# Shaping a minibinder for methyltransferase-like protein 5

Our target is methyltransferase-like protein 5 from Oesophagostomum dentatum.

The target sequence is: MVGLDGKFVADLGCGCGMLMSTVALAHEPAAIIGFDIDKDALSICKENLEDLEVEDRCDLVRTDVLEMPHCFRSGFDVVIMNPPFGTKNNSGIDLNFVKSGLEILHTGGSLFSLHKSSTRDYILKTANKWENADAKCVAQLRWDLPATYKFHKKKSVDIDVDLVHYRKV

The starting minibinder is: MMILTYYVRIFDEDDEETEEVVEVPVSEDMTVADFAEAKADLKEELEEENPDAKEIKASVRDLTLRRPRR

Nothing here is measured in a lab: every structure and every effect is a computed prediction.

## Phe35Leu/Ile56Tyr

We begin with Phe35Leu/Ile56Tyr, which is predicted to be damaging relative to the starting design, our reference. Phe35, on the binder's helix, rests against target Ile33, Asp59, Val61 and Phe72, while Ile56, on its third strand, only grazes target Asp56. The variant cannot be placed reliably on the target. Losing an aromatic ring from a largely hydrophobic patch is a plausible cause, but either substitution could be responsible.

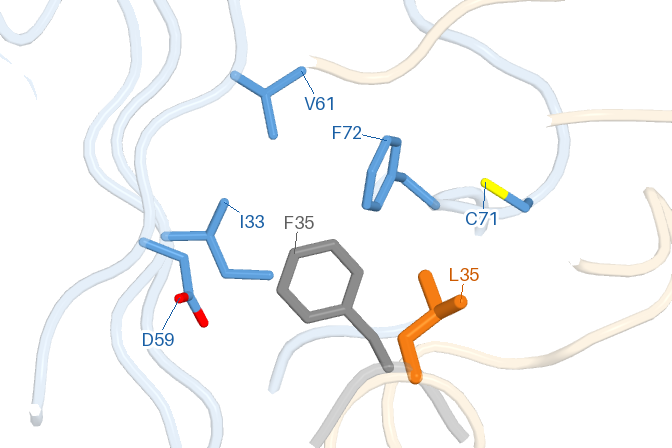
Phe35Leu, with the old side chain in gray, the new one in orange, and target Ile33, Asp59, Val61, Cys71 and Phe72 in blue. Throughout, dashed lines are the polar contacts of just the one model drawn; the text goes by what most predictions agree on, which may be fewer bonds.

## Val32Pro/Lys57Arg

Val32Pro/Lys57Arg is predicted to be tolerated, and the reference stays. In the binder's helix, proline keeps valine's contacts with target Phe8, Gly75 and Phe76 but lets go of Phe72. Binder Phe35 also loses touch with target Asp59 and Val61. On the third strand, arginine retains lysine's salt bridge to target Glu55 and adds another to Glu53. Poorer packing and better charge pairing may be cancelling out.

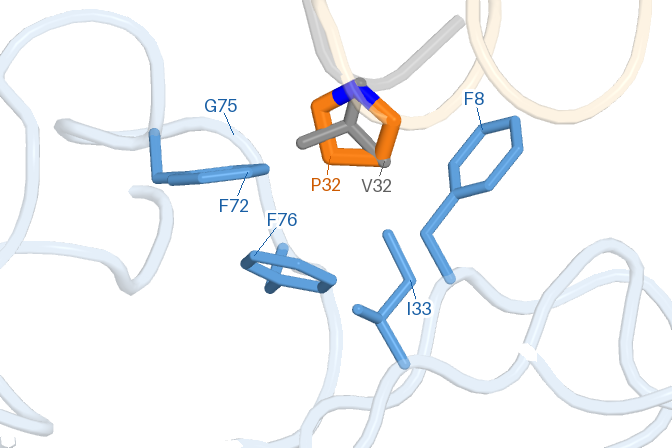
Val32Pro beside target Phe8, Ile33, Phe72, Gly75 and Phe76.

## Ala58Glu

With Ala58Glu, predicted affinity decreases sharply. Binder Ala58 sits in the third strand, where its backbone hydrogen-bonds to target Asp56. With glutamate, no dependable binding arrangement emerges. Any side chain leaves that backbone available in principle, so we can infer that a longer one may not fit, and that negative charge near Asp56 could make matters worse.

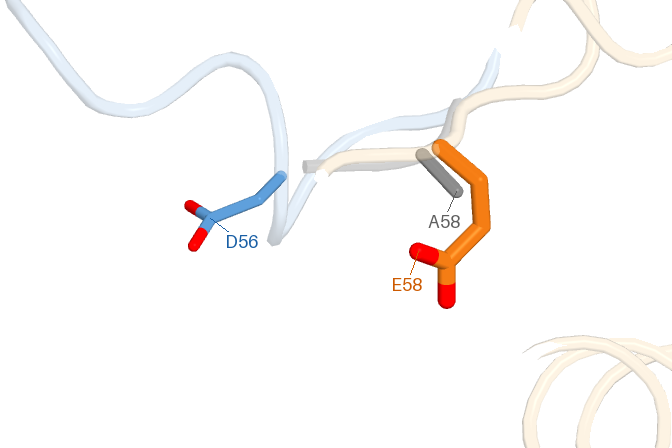
Ala58Glu beside target Asp56.

## Ala33Gly

Ala33Gly leaves predicted affinity about the same. This alanine in the binder's helix leans on target Phe8, and glycine, without the methyl group, only brushes it. That small contact appears dispensable, and we keep the reference.

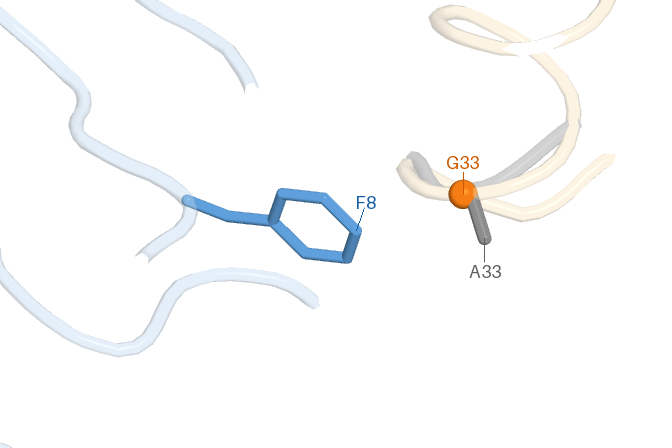
Ala33Gly beside target Phe8.

## Arg67Pro

Arg67Pro is predicted to be tolerated. Neither residue makes lasting contact with the target from this loop near the binder's end. Elsewhere, binder Arg61 settles against target Lys46 and Leu60, with no evident benefit. The substitution is not carried forward.

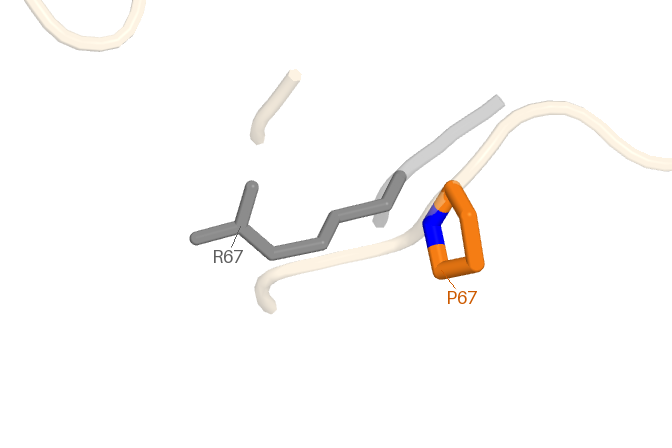
Arg67Pro, with no target residue close enough to draw.

## Glu28Arg

Glu28Arg comes out level in the prediction, so again the reference stands. Both side chains merely skim target Cys71 from a binder loop. Reversing the charge probably matters little because neither forms a salt bridge with the target.

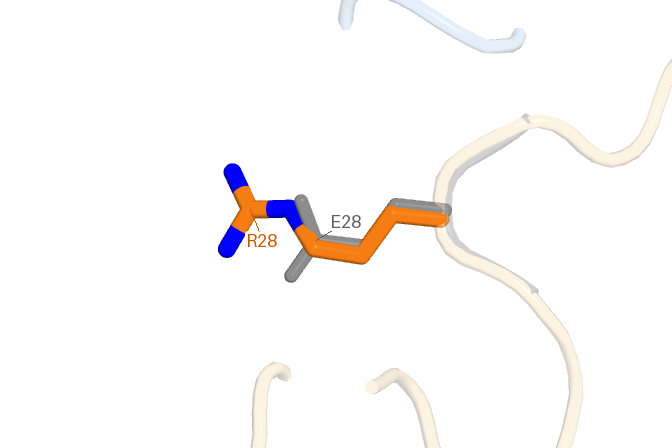
Glu28Arg, with no target residue near enough to be shown.

## Met30Tyr

Met30Tyr is a predicted loss. Methionine, in the loop before the binder's helix, lies against target Cys71, whereas tyrosine hardly reaches it. Binder Phe35 also loses target Val61, although binder Arg61 picks up target Lys46. A flexible methionine can presumably mould itself to this spot better than a rigid ring.

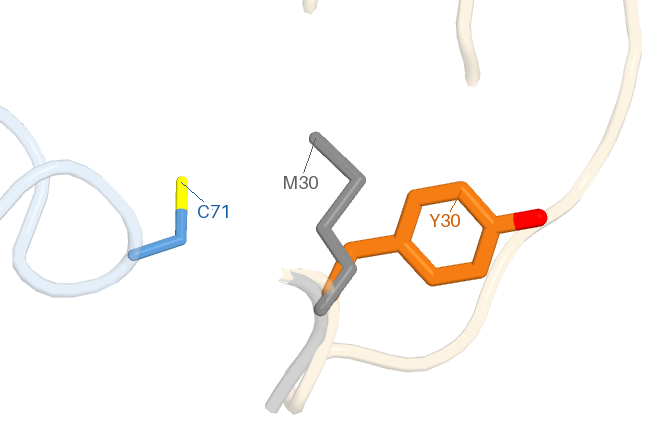
Met30Tyr beside target Cys71.

## Met2Glu/Ala33Ser

Met2Glu/Ala33Ser comes out behind in the prediction. In the reference, Met2 on the binder's first strand touches target Cys71, and binder Ala33 touches target Phe8. Both nonpolar side chains become polar, and the variant's placement is uncertain. Since glycine is tolerated at position 33, we might suspect the glutamate, but serine adds a hydroxyl that glycine lacks, so the question stays open.

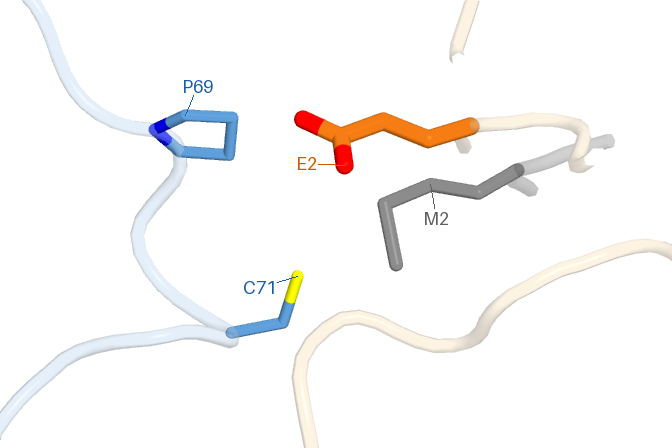
Met2Glu beside target Pro69 and Cys71.

## Ala36Val

Ala36Val is predicted to be advantageous. Alanine at this position in the binder's helix has no consistent contact with the target, while valine reaches target Phe8. Its extra methyl groups probably fill a gap next to the aromatic ring, extending the hydrophobic surface around binder Val32 and Phe35. This design becomes the reference.

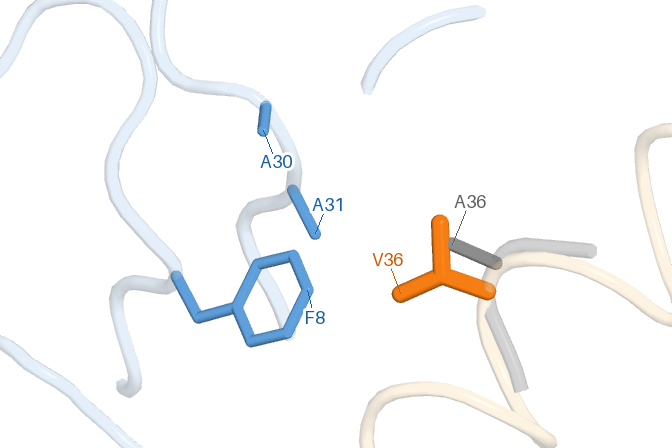
Ala36Val beside target Phe8, Ala30 and Ala31.

## Lys57Asp/Ala58Gln

Lys57Asp/Ala58Gln brings a large predicted loss. On the binder's third strand, Lys57 pairs with target Glu55 and lies against Asp56, which also bonds to the backbone of binder Ala58. The variant finds no convincing position on the target. Aspartate would face like charges, and glutamine, like the earlier glutamate, may be too long for position 58. We cannot separate the two effects.

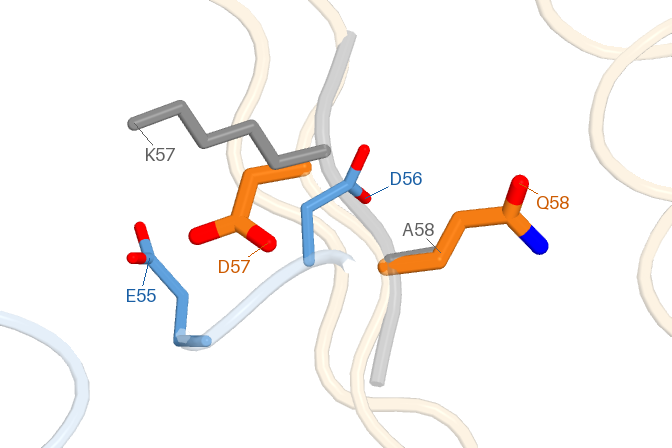
Lys57Asp/Ala58Gln laid onto the earlier design's pose, beside target Glu55 and Asp56.

## Val32Glu

With Val32Glu, predicted affinity is far lower. Valine on the binder's helix nestles among target Phe8, Phe72, Gly75 and Phe76, and with glutamate the complex is no longer modelled with confidence. Burying a carboxylate among aromatic rings would strip away its water without offering a charged partner. That would explain why nonpolar proline is accommodated here and glutamate is not.

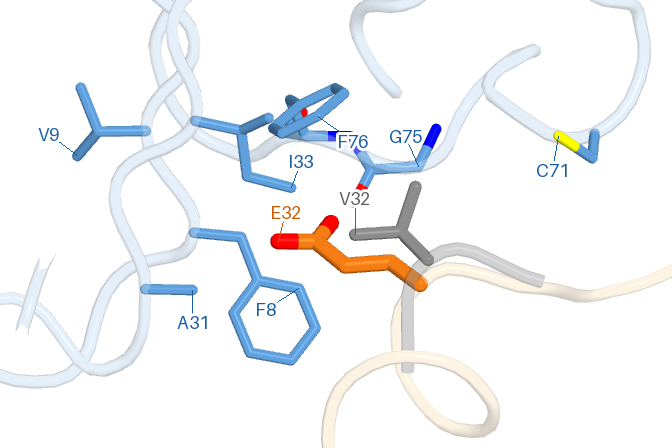
Val32Glu laid onto the earlier design's pose, beside target Phe8, Val9, Ala31, Ile33, Cys71, Gly75 and Phe76.

## Phe35Ile

Phe35Ile is predicted to be severely damaging. In the binder's helix, isoleucine keeps the contact with target Phe72 but gives up Ile33, Asp59 and Val61. Binder Arg61 meets target Lys46 without making up the difference. Together with the leucine design, this suggests that hydrophobicity alone is not enough: the patch seems to need the reach and broad face of the ring.

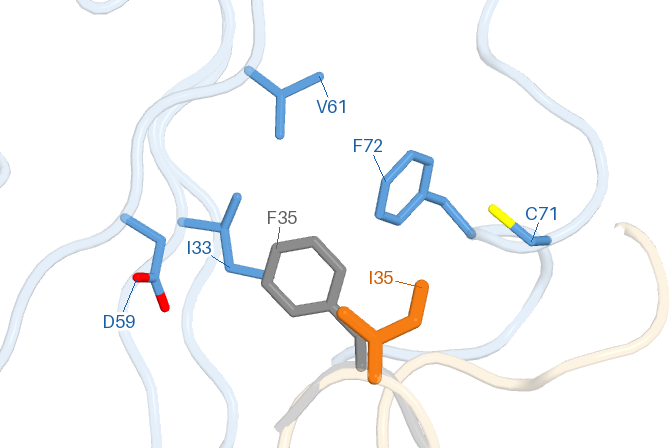
Phe35Ile beside target Ile33, Asp59, Val61, Cys71 and Phe72.

## Glu44Ala/Lys57Arg

With Glu44Ala/Lys57Arg, predicted affinity increases, and both substitutions enter the reference. Position 44, in the binder's helix, has no persistent target contact before or after. At binder position 57, arginine keeps the salt bridge to target Glu55 and the contact with Asp56, and its broad guanidinium group also pairs with Glu53.

That is an attractive explanation, but arginine is never tested alone, and alongside Val32Pro it yields no net gain. Alanine could also help by stabilizing the helix or removing negative charge.

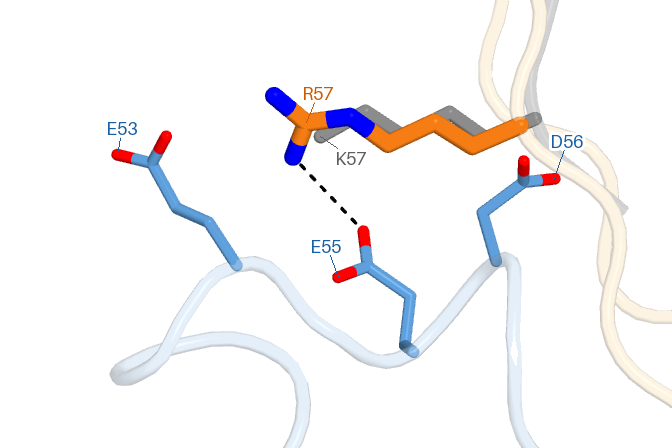
Lys57Arg beside target Glu53, Glu55 and Asp56.

## Thr31Leu

Thr31Leu falls far behind in the prediction. Threonine and leucine both make only glancing contact with target Cys71, so the contacts do not explain the result. This loop residue comes just before the binder's helix, and threonine often caps a helix with its hydroxyl. Losing such a cap is one possibility.

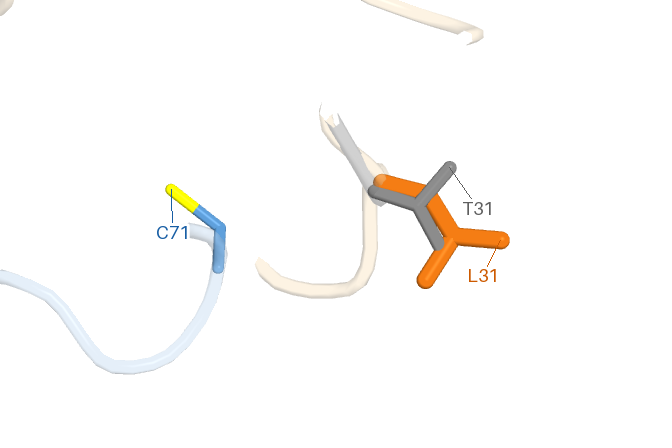
Thr31Leu beside target Cys71.

## Val36Met

Val36Met is a large predicted loss. The longer side chain on the binder's helix lies against target Ala31 and abandons Phe8. Binder Arg61 gains contact with target Lys46 and Leu60, which does not rescue the design. Position 36 appears selective for size, with alanine too short, methionine too long and valine a good match.

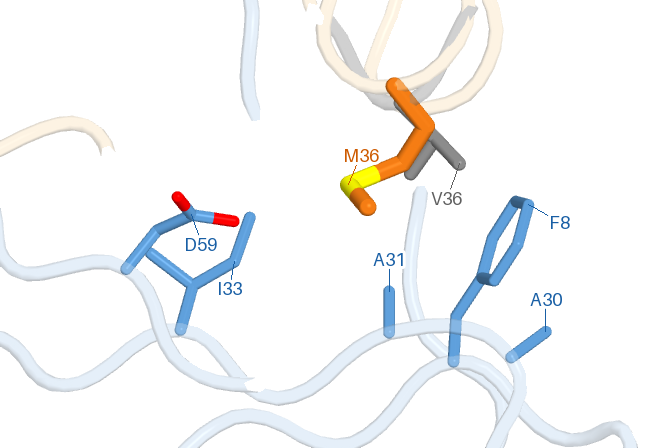
Val36Met beside target Phe8, Ala30, Ala31, Ile33 and Asp59.

## Tyr7His/Ser59Ile

Tyr7His/Ser59Ile comes out ahead in the prediction and becomes the reference. On the binder's first strand, histidine keeps tyrosine's contact with target Lys46 and adds a hydrogen bond to Glu50. On the third strand, serine only grazes target Glu55, Cys58 and Asp59, whereas isoleucine fits snugly against them and reaches Lys46 and Leu60.

Nearby, binder Lys39 gains a hydrogen bond to the backbone of target Cys58, and binder Arg57 draws closer against target Glu55. Isoleucine suits a strand and can cover the nonpolar parts of charged side chains, but the gain belongs to the pair.

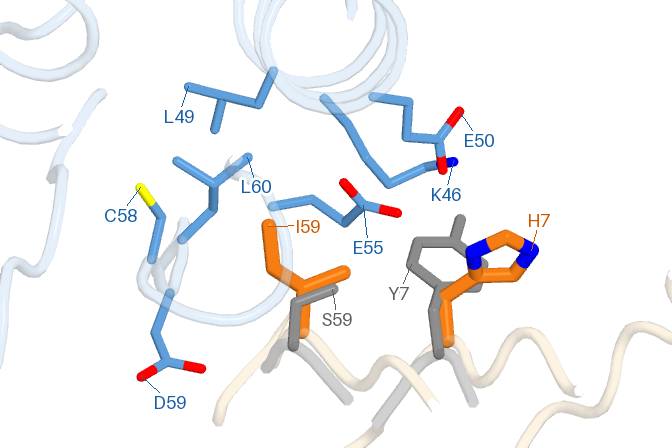
Ser59Ile and Tyr7His beside target Lys46, Leu49, Glu50, Glu55, Cys58, Asp59 and Leu60.

## Val32Ile/Asp34Glu

Val32Ile/Asp34Glu is predicted to be tolerated, leaving the reference in place. Both are conservative substitutions in the binder's helix. Isoleucine keeps valine's contacts with target Phe8, Phe72, Gly75 and Phe76, and position 34 stays out of the interface.

Binder Arg61 gains a hydrogen bond to target Ser43 and a contact with Lys46. Meanwhile, binder Met30, Phe35 and Ile59 lose target Cys71, Val61 and Lys46, respectively. The contacts seem to be redistributed with no net benefit.

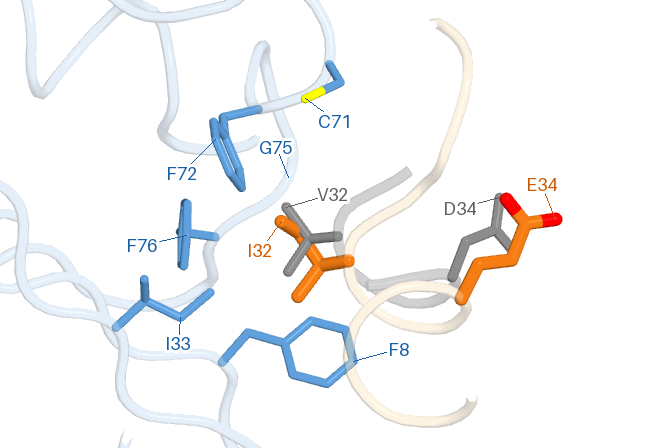
Val32Ile and Asp34Glu beside target Phe8, Ile33, Cys71, Phe72, Gly75 and Phe76.

## What this target wants from a binder

The best design carries Tyr7His/Ala36Val/Glu44Ala/Lys57Arg/Ser59Ile. Its interface is confidently modelled, and its predicted affinity is far higher than at the start.

Its sequence is: MMILTYHVRIFDEDDEETEEVVEVPVSEDMTVADFVEAKADLKAELEEENPDAKEIRAIVRDLTLRRPRR

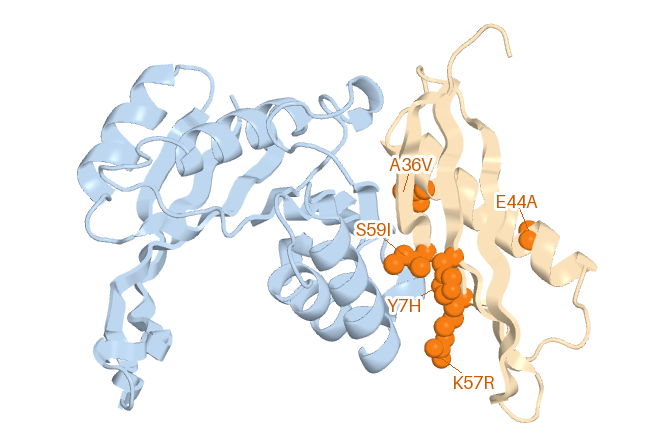
The final complex, with the target in pale blue, the binder in pale orange, and side chains that differ from the start as orange spheres.

The predictions favor a well-fitted hydrophobic face on the binder's helix. Position 35 wants phenylalanine against target Ile33, Val61 and Phe72. Position 32 wants a compact nonpolar residue among the target's aromatic rings, and position 36 wants valine against Phe8. Around this core, binder Met2 and Met30 meet target Cys71, and binder Leu63 meets target Val61 and Phe72.

They also favor positive charge facing the target's acidic residues. Binder Arg57 pairs with target Glu53 and Glu55, while binder Arg9, Lys39 and Lys43, none of them varied here, pair with target Glu55, Asp59 and Asp56, respectively. The binder's third strand supplies backbone hydrogen bonds through Ala58 and Val60, with a small side chain preferred at 58. Ile59 on that strand and His7 on the first are favored as a pair.

The predictions argue against negative charge at binder position 32 or along 57 and 58, a smaller aliphatic residue at 35, a long one at 36, tyrosine at 30, and leucine in place of Thr31. Binder positions 28 and 67, which lie away from the main contacts, appear much more forgiving.